# Editing an antibody against a FeoA-like domain

The target is a ferrous iron transporter FeoA-like domain-containing protein from Anaerocolumna, possibly just one domain of it.

Target sequence: MSLALAGIGETRVIVDFTGKDEIKRHLQDMGFVKGESVKLLSENESGLILLVKGVRVAINKGLASKIMVA

The binder is an antibody Fv with a heavy chain (HC) and a light chain (LC), each numbered sequentially.

Starting design: VH: QVQLVQSGAEVKKPGSSVKVSCKASGGNFRFSAWGWVRQAPGQGLEWVGSVLAFFGTTNYARKFQGRVTITADKSSNIAYMELTSLRFEDTAVYYCARGIVYIELDLTIKPDHEVDVWGQGTTVTVSS VL: QSALTQPPSASGSPGQSVTISCTGTYNDILGSNSVSWYQQHAGKVPKLMIFEVNSRESGVPDRFSGSKSGNTASLTVSGLQAEDEADYYCSSKDKRGSHAVFGGGTKLTVL

Folding the sequences together gives this model.
Amino acid sequence: MSLALAGIGETRVIVDFTGKDEIKRHLQDMGFVKGESVKLLSENESGLILLVKGVRVAINKGLASKIMVA
Amino acid sequence: QVQLVQSGAEVKKPGSSVKVSCKASGGNFRFSAWGWVRQAPGQGLEWVGSVLAFFGTTNYARKFQGRVTITADKSSNIAYMELTSLRFEDTAVYYCARGIVYIELDLTIKPDHEVDVWGQGTTVTVSS
Amino acid sequence: QSALTQPPSASGSPGQSVTISCTGTYNDILGSNSVSWYQQHAGKVPKLMIFEVNSRESGVPDRFSGSKSGNTASLTVSGLQAEDEADYYCSSKDKRGSHAVFGGGTKLTVL
């Protein structure tokens, strides 16, 4: 499912990416890689706040929709 | 666990400069905003400024524009704050702080300025 | 002065609830911006308690809660305990400068 649809407090595992290879490459460089756990900490109109590798990152919802999780 | 360890206390004369360091261990240094917050004796928290470690982009509070330089060394995971032309009212504890970043749809990275980790603080005393 | 206004002090007895307000000094500073709350015990470093208006930081008891209505944010401490005695700061983004601003702080005393 898309990361943009995850519930607050849920921990998911990244399984794939959609969209252009450039977007995928940039997300992977920032630590969004297959097998990585992502926890949704908060959500607002502009984006999601995530915990990835012990770092908090806010991400645009449209961009989050490119990250597939299980 | 992220830890922020700052350089030791400094005693400075008016008109001089101070450079405080903040070593980050654990976590991902390059994908964070590194901020500085000060607290004068008996006073509240006051934002000084920040740097985006990945791009070197800075954002300074207006009252510090022209006197502060904030940098990040990605190779050593050390953030620095330098404050020049010191005045008596610059006497404070200076905290380094890890802030979160916001990734835009176009992959632009911006600071979000919420602080989740604080250093232990560095006391800077300006006296003659 | 700060773009965020807090009462300088607040107090309550053990077991009661206390609410600390944080109001933007110009209109709608908090209407479109997120708010965080920090706790600072005397002589200690600040600690993040609440982020994104109402999300509790890991390890923060659920008796701490946050809310926002219009240009005012609130931190509520229910079931007040002696250890809650501390200074509390709200923080948000200054729209004009795109940098963090802090409220002036509220000293919470537990009677």
């Amino acid at each position: 499912m898309s990361l943009a649809l995850a519930g607050i407090g849920e921990t998911r595992v990244i399984v794939d990416f959609t969209g252009k290879d450039e977007i995928k490459r940039h997300l992977q460089d920032m630590g969004f890689v297959k097998g990585e756990s992502v926890k949704l900490l908060s959500e607002n109109e502009s984006g999601l706040i995530l915990l990835v590798k012990g770092v908090r990152v806010a991400i645009n919802k449209g961009l989050a929709s490119k990250i597939m999780v299980a | 666990q992220v830890q922020l360890v700052q350089s030791g206390a400094e005693v400075k004369k008016p008109g001089s400069s101070v450079k405080v360091s903040c070593k980050a261990s654990g976590g991902n240094f390059r994908f964070s905003a590194w901020g500085w917050v000060r607290q004068a004796p008996g006073q509240g928290l006051e934002w000084v400024g920040s740097v985006l470690a990945f791009f070197g982009t800075t954002n300074y509070a207006r009252k510090f524009q022209g006197r502060v330089t904030i940098t990040a060394d990605k190779s050593s995971n050390i953030a620095y704050m330098e404050l020049t032309s010191l005045r008596f009212e610059d006497t404070a504890v200076y905290y380094c702080a890890r802030g979160i970043v916001y990734i835009e749809l176009d992959l632009t990275i911006k600071p979000d300025h919420e602080v989740d980790v604080w250093g232990q603080g560095t006391t800077v005393t300006v006296s003659s | 002065q700060s773009a965020l206004t807090q009462p300088p002090s607040a107090s309550g007895s053990p077991g009661q609830s206390v609410t600390i307000s944080c109001t933007g000094t110009y209109n709608d500073i908090l209407g479109s911006n997120s708010v965080s709350w920090y706790q600072q015990h005397a002589g200690k470093v600040p600690k993040l308690m609440i982020f994104e208006v109402n999300s509790r930081e890991s390890g923060v008891p659920d008796r701490f809660s946050g809310s926002k209505s219009g240009n005012t944010a609130s931190l509520t401490v229910s079931g007040l305990q002696a250890e809650d005695e501390a200074d509390y700061y709200c923080s948000s983004k200054d729209k004009r400068g795109s940098h963090a601003v802090f409220g002036g702080g509220t000293k919470l005393t537990v009677l």

The site spans the target's strands around Leu41, Ile49 and Ala58 and its helices bearing Met30 and Leu63. Every structure and effect on binding here is computed, not measured. Each design is compared with the working design, the best so far, which stays in place unless an edit is carried forward.

## Design 1

Problem: In CDR-H3, HC Tyr102 rests against target Ala58, Ile59 and Asn60 and hydrogen-bonds to the backbone of target Ser46. Would changing tyrosine 102 to histidine make predicted binding worse or better?

Solution: Much worse. The complex can no longer be modelled with confidence. The smaller, more polar ring probably cannot cover the same surface.

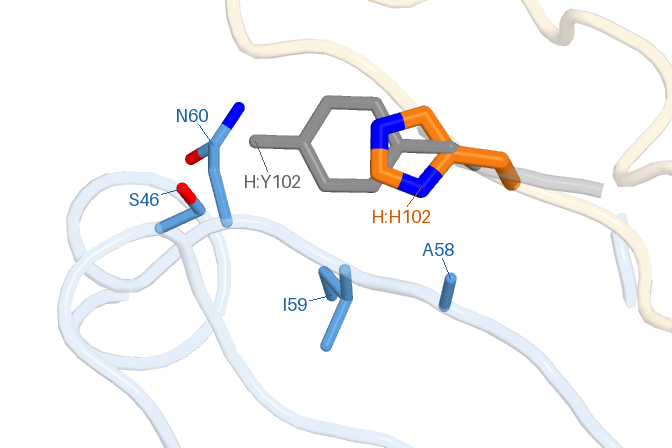
HC tyrosine 102 to histidine near target Ser46, Ala58, Ile59 and Asn60, with the old side chain gray, the new one orange and the target blue. In every panel, a dashed line is a polar contact in that particular model; the text counts only contacts that most of the models share.

## Design 2

Problem: HC Ile103, in CDR-H3, nestles among target Met30, Val57, Ile59 and Leu63, and forms backbone hydrogen bonds with target Ala58 and Asn60. For isoleucine 103 to leucine, which way does predicted binding move?

Solution: Downward. Leucine keeps the backbone bonds but loses target Val57, which HC Val101 now touches. HC Tyr102 also loses contact with target Ile59 and Asn60. Isoleucine's branching close to the backbone may fit this hydrophobic pocket better.

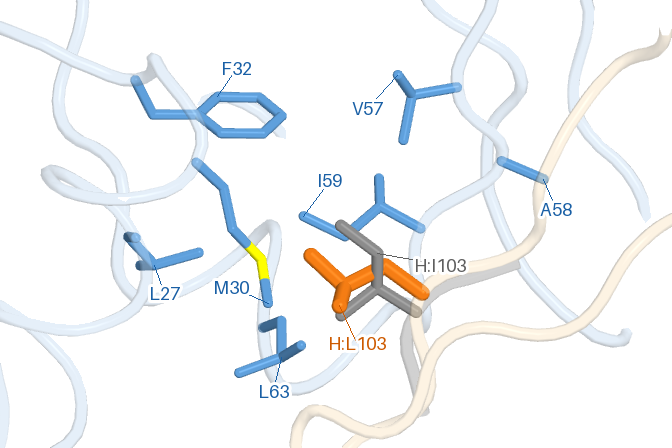
HC isoleucine 103 to leucine among target Met30, Val57, Ile59 and Leu63.

## Design 3

Problem: HC Ile103 again sits among target Met30, Val57, Ile59 and Leu63. What does isoleucine 103 to tyrosine do to modelled binding?

Solution: It weakens it. No reliable binding arrangement emerges, perhaps because a bulky ring with a polar tip does not fit the pocket.

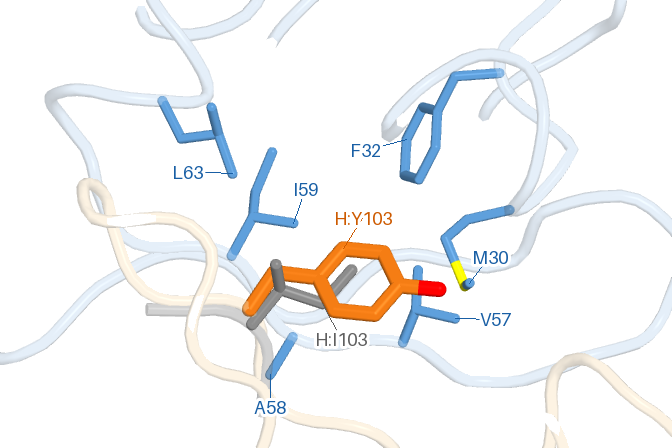
HC isoleucine 103 to tyrosine among target Met30, Val57, Ile59 and Leu63.

## Design 4

Problem: HC Phe54, in CDR-H2, has no lasting contact with the target. Evaluate phenylalanine 54 to isoleucine: better predicted binder, worse, or equivalent?

Solution: A better predicted binder, and the edit is carried forward. Isoleucine makes no consistent contact either, so the contacts leave the gain unexplained.

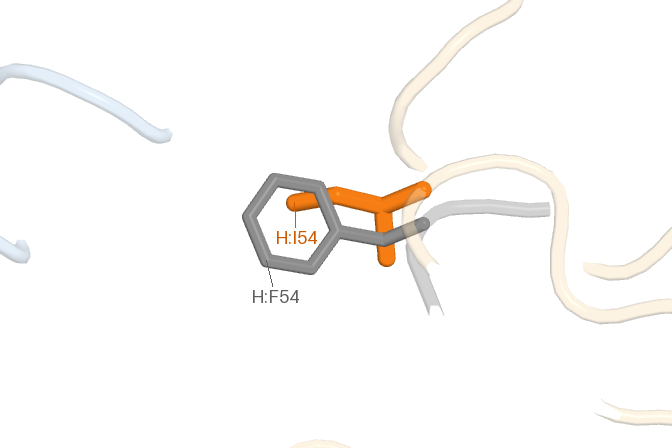
HC phenylalanine 54 to isoleucine, with no target residue close enough to draw.

## Design 5

Problem: LC Phe51, a framework residue, lies against target Leu41, Ser42 and Ile49. Would phenylalanine 51 to glycine make expected binding worse or better?

Solution: Far worse. The antibody's placement becomes uncertain. Removing the ring likely strips away the light chain's hydrophobic footing on these strands.

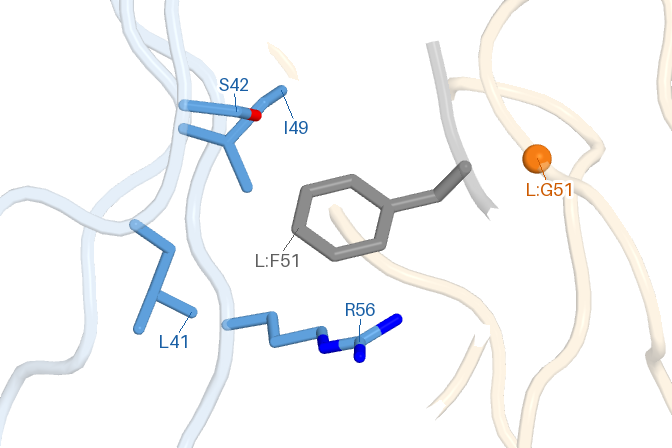
LC phenylalanine 51 to glycine beside target Leu41, Ser42 and Ile49.

## Design 6

Problem: HC Glu104, in CDR-H3, only grazes target Asn60 and Leu63. For glutamate 104 to aspartate, indicate the direction of any predicted change in binding.

Solution: Upward, and Asp104 enters the working design. It brushes the same residues, so no new contact explains the gain. A shorter side chain with the same charge may sit more easily in the loop.

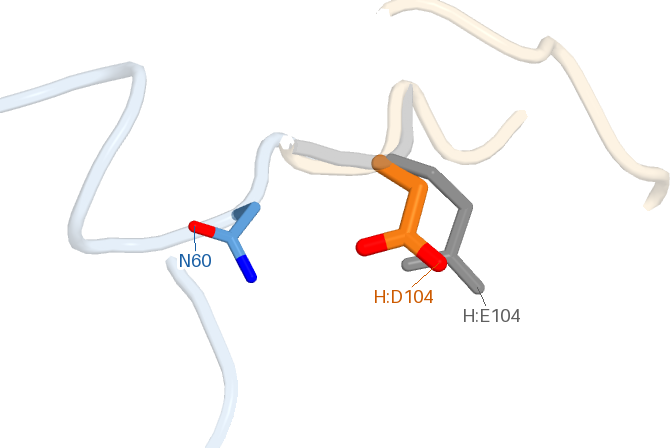
HC glutamate 104 to aspartate near target Asn60.

## Design 7

Problem: HC Asp106, in CDR-H3, makes no regular contact with the target. What does aspartate 106 to tyrosine do to predicted binding?

Solution: It weakens it. Tyrosine also stays clear of the target, although HC Asn28 gains contact with target Val55. The contacts do not explain the loss, which may arise from the loop's own shape or charge.

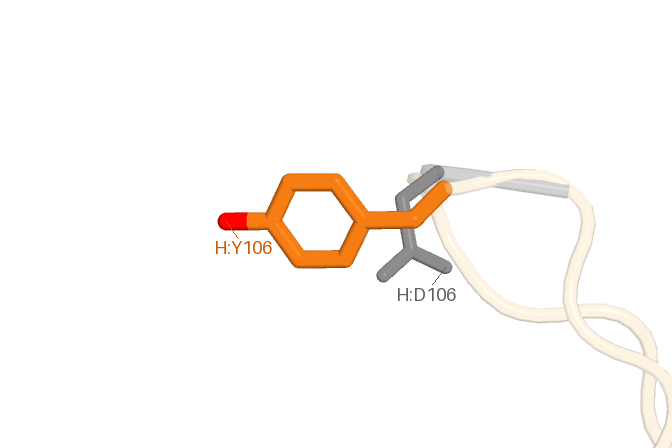
HC aspartate 106 to tyrosine, with no target residue close enough to draw.

## Design 8

Problem: HC Ile103 now touches target Met30, Val57 and Leu63, with its backbone bonds intact. Evaluate isoleucine 103 to phenylalanine: is the predicted binder better, worse, or equivalent?

Solution: A much worse predicted binder, with no dependable model of the complex. Phenylalanine lacks tyrosine's hydroxyl, so ring bulk is the likelier difficulty for both.

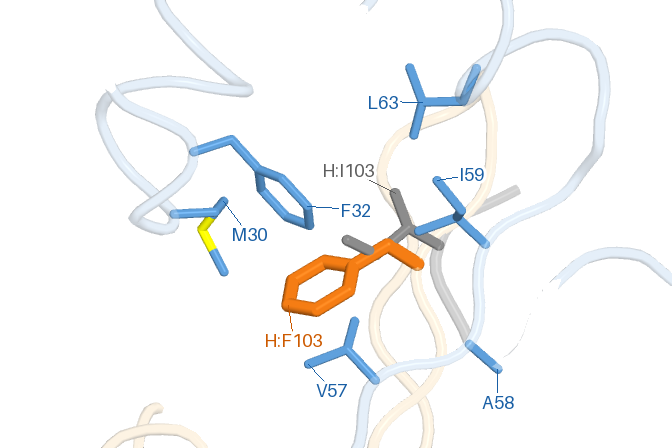
HC isoleucine 103 to phenylalanine among target Met30, Val57, Ile59 and Leu63.

## Design 9

Problem: The working design has acquired HC Ile54 and Asp104 since Design 3. With HC Ile103 against target Met30, Val57 and Leu63, would isoleucine 103 to tyrosine now make modelled binding worse or better?

Solution: Far worse. Again the antibody cannot be placed with confidence, suggesting that the pocket still has no room for a ring.

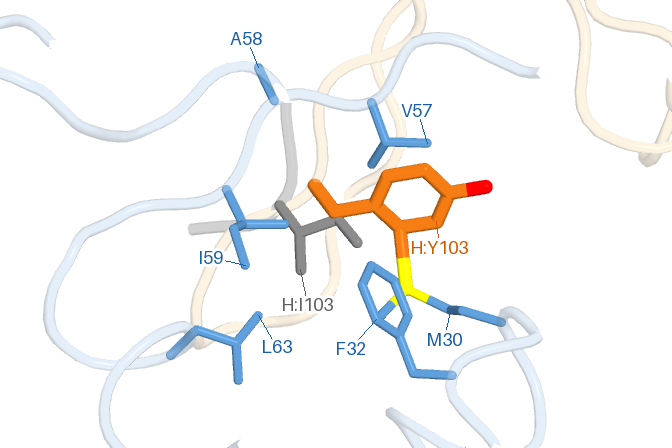
HC isoleucine 103 to tyrosine beside target Met30, Phe32, Val57 and Leu63.

## Design 10

Problem: HC Asp104 lightly brushes target Asn60 and Leu63. For aspartate 104 to arginine, which way does computed binding move?

Solution: Sharply downward. The model offers no trustworthy bound arrangement. Such faint contacts cannot explain so large a loss, but the results at this position suggest that short and acidic suits it better than long and positive.

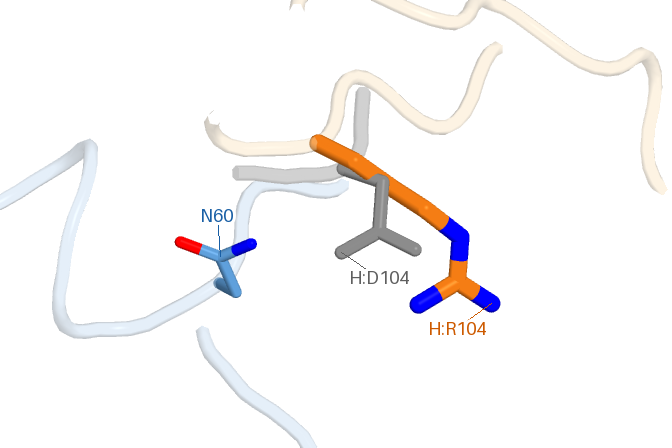
HC aspartate 104 to arginine near target Asn60.

## Design 11

Problem: HC Ile103 still meets target Met30, Val57 and Leu63. What does isoleucine 103 to leucine do to predicted binding in the current working design?

Solution: It weakens it. Leucine retains the backbone bonds and touches target Ile59 and Leu63, but loses Met30 and Val57. Since the two side chains are isomers, shape is the likely cause.

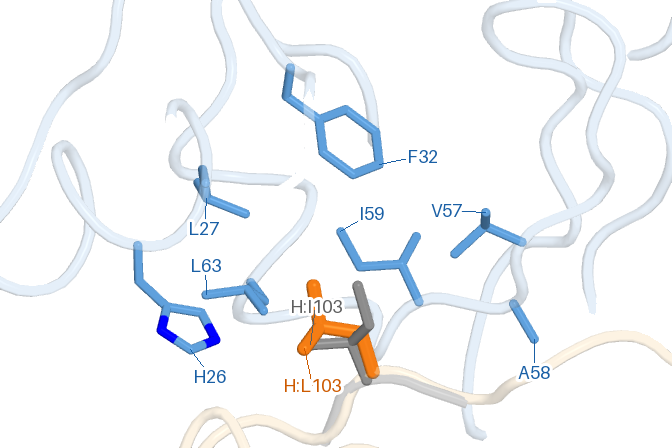
HC isoleucine 103 to leucine near target Val57, Ile59 and Leu63.

## Design 12

Problem: HC Tyr102 lies along target Ala58, Ile59 and Asn60, and now hydrogen-bonds to Asn60. Evaluate tyrosine 102 to leucine: better predicted binder, worse, or equivalent?

Solution: A far worse predicted binder, whose position on the target is uncertain. Taken with histidine, this suggests that neither a smaller ring nor hydrophobicity alone replaces tyrosine's broad face and hydroxyl.

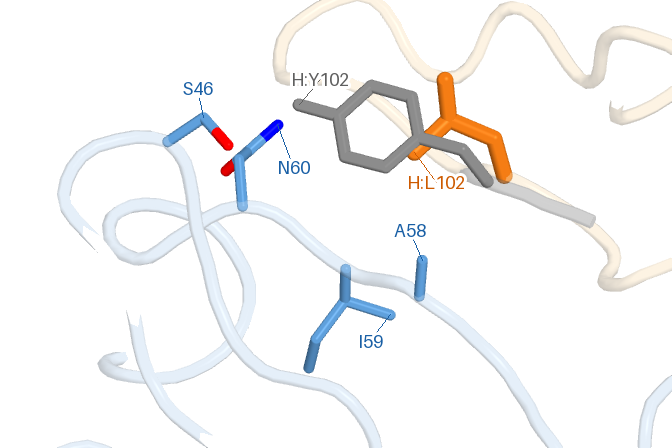
HC tyrosine 102 to leucine near target Ser46, Ala58, Ile59 and Asn60.

## Design 13

Problem: In CDR-H3, HC Ile100 contacts target Ile49 and Arg56, while HC Asp112 just reaches target Ala58. Would isoleucine 100 to valine together with aspartate 112 to tyrosine make expected binding worse or better?

Solution: Better, and both edits are carried forward. Val100 lies along target Arg56, Val57 and Ala58, while Tyr112 covers Ile49 and Ala58. HC Asn28 gains a hydrogen bond to the backbone of target Lys53, and HC Leu107 reaches target Glu22. The smaller valine may leave room for a ring that suits this nonpolar patch, but neither edit can be credited alone.

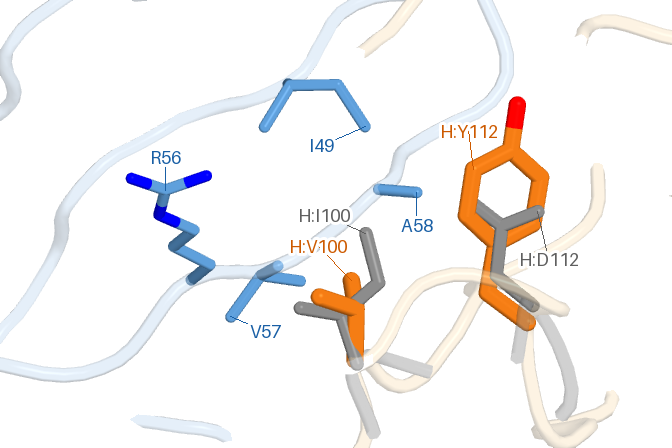
HC isoleucine 100 to valine and aspartate 112 to tyrosine beside target Ile49, Arg56, Val57 and Ala58.

## Design 14

Problem: HC Leu107, in CDR-H3, contacts target Glu22, Ile23, His26 and Leu63, and its backbone hydrogen-bonds to His26. LC Glu57, in CDR-L2, forms a salt bridge with target Arg56. For HC leucine 107 to tyrosine with LC glutamate 57 to tryptophan, indicate the direction of predicted binding.

Solution: Downward. Tyr107 loses Glu22 and the hydrogen bond, while Trp57 leans on Arg56 with no charge to pair. HC Asn28 gains packing against target Lys53, and HC Tyr102 a hydrogen bond to target Asn60. The lost salt bridge or the extra bulk at 107 could be responsible.

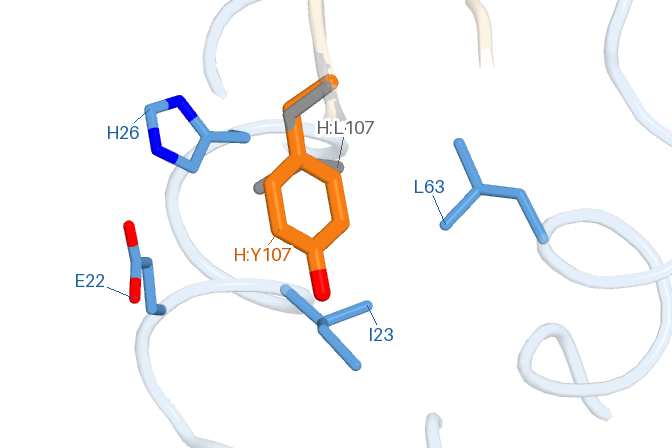
HC leucine 107 to tyrosine near target Glu22, Ile23, His26 and Leu63.

## Design 15

Problem: HC Leu105, in CDR-H3, rests against target Asn60, Gly62 and Leu63. What does leucine 105 to valine do to modelled binding?

Solution: It weakens it. Valine keeps only Asn60, although HC Val101 gains contact with target Val57. Valine is probably too short to reach the helix carrying Gly62 and Leu63.

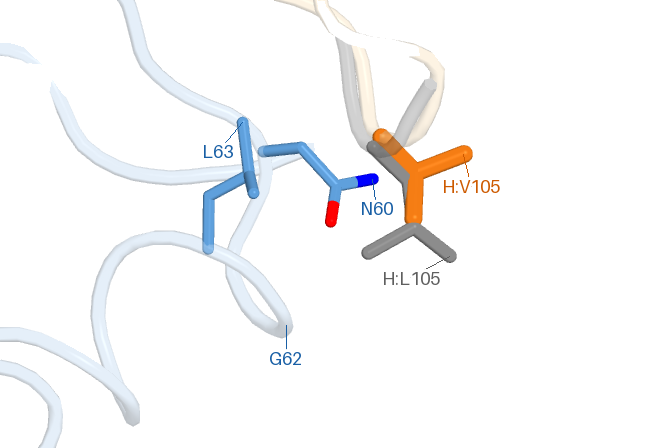
HC leucine 105 to valine near target Asn60, Gly62 and Leu63.

## Design 16

Problem: In CDR-H3, HC Arg98 skims target Gly54 and Val55, while HC Leu107 meets target Glu22, Ile23, His26 and Leu63. Evaluate arginine 98 to asparagine with leucine 107 to asparagine: better predicted binder, worse, or equivalent?

Solution: A much worse predicted binder. Asn98 has no stable target contact, and Asn107 touches only His26. HC Asn28 loses its bond to target Lys53, although HC Phe31 gains contact with target Asp29 and HC Tyr102 bonds to target Asn60. Losing arginine's reach or placing an amide beside nonpolar residues might hurt, but the edits cannot be separated.

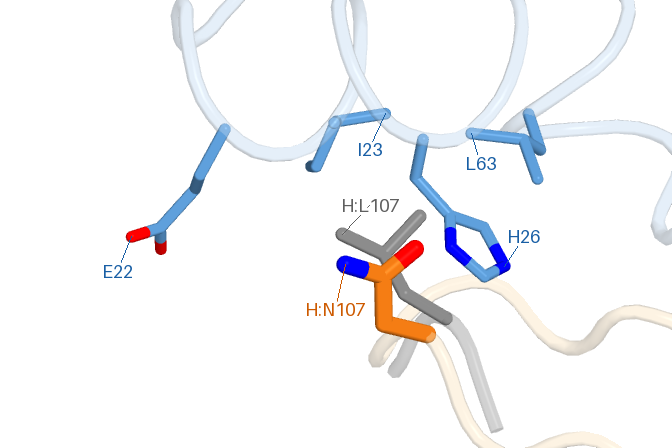
HC leucine 107 to asparagine near target Glu22, Ile23, His26 and Leu63.

## Design 17

Problem: HC Leu107 still contacts target Glu22, Ile23, His26 and Leu63, with a backbone hydrogen bond to His26. Would leucine 107 to glycine make predicted binding worse or better?

Solution: Better, and the edit is carried forward. Glycine only grazes Ile23 and His26, but HC Ile103 gains target Leu27 and Phe32, and HC Ile54 reaches target Asp29. A smaller, more flexible residue may let the loop seat Ile103 deeper. Lost leucine contacts alone are therefore unlikely to explain Designs 14 and 16.

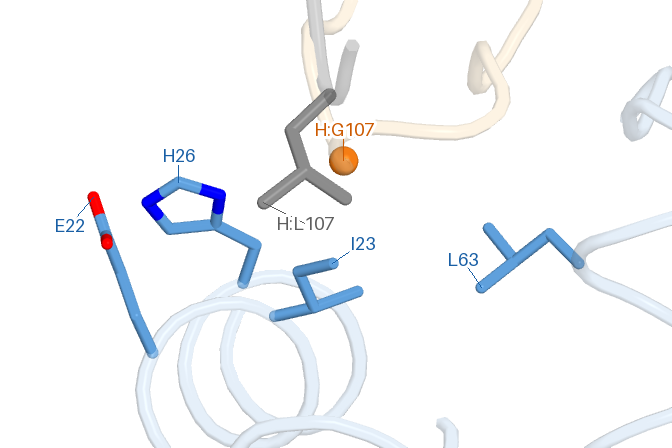
HC leucine 107 to glycine near target Glu22, Ile23, His26 and Leu63.

## The resulting antibody

Design 17 is the best overall, with a confidently modelled interface and far better predicted binding than the start. Its edits are all in the HC: phenylalanine 54 to isoleucine, isoleucine 100 to valine, glutamate 104 to aspartate, leucine 107 to glycine and aspartate 112 to tyrosine.

Final design: VH: QVQLVQSGAEVKKPGSSVKVSCKASGGNFRFSAWGWVRQAPGQGLEWVGSVLAIFGTTNYARKFQGRVTITADKSSNIAYMELTSLRFEDTAVYYCARGVVYIDLDGTIKPYHEVDVWGQGTTVTVSS VL: QSALTQPPSASGSPGQSVTISCTGTYNDILGSNSVSWYQQHAGKVPKLMIFEVNSRESGVPDRFSGSKSGNTASLTVSGLQAEDEADYYCSSKDKRGSHAVFGGGTKLTVL

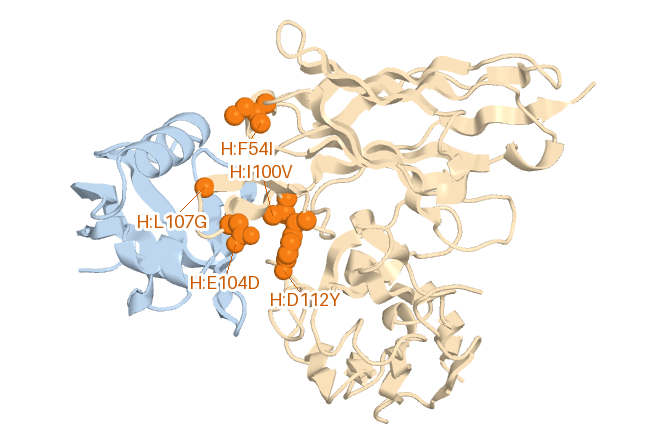
The whole final complex, with the target pale blue, the binder pale orange and the side chains that differ from the start as orange spheres.

## What this target wants

The predictions favor a CDR-H3 that pairs its backbone, through HC Val101 and Ile103, with target Ala58 and Asn60. They favor isoleucine at HC 103 for the hydrophobic pocket around target Met30, Val57 and Leu63, tyrosine at HC 102 along the strand, and leucine's reach at HC 105. HC Val100 and Tyr112 are favored as a pair over target Ile49 and Ala58, as is keeping LC Phe51 against target Leu41 and Ile49.

Around this core, the predictions prefer a short acid at HC 104, glycine at HC 107 and isoleucine at HC 54. The best model also keeps salt bridges from HC Asp116 and LC Glu57 to target Arg56, and a hydrogen bond from HC Arg98 to the backbone of target Gly54, though none is tested alone.

The predictions argue against rings or leucine at HC 103, histidine or leucine at HC 102, arginine at HC 104, valine at HC 105, tyrosine at HC 106 and glycine at LC 51.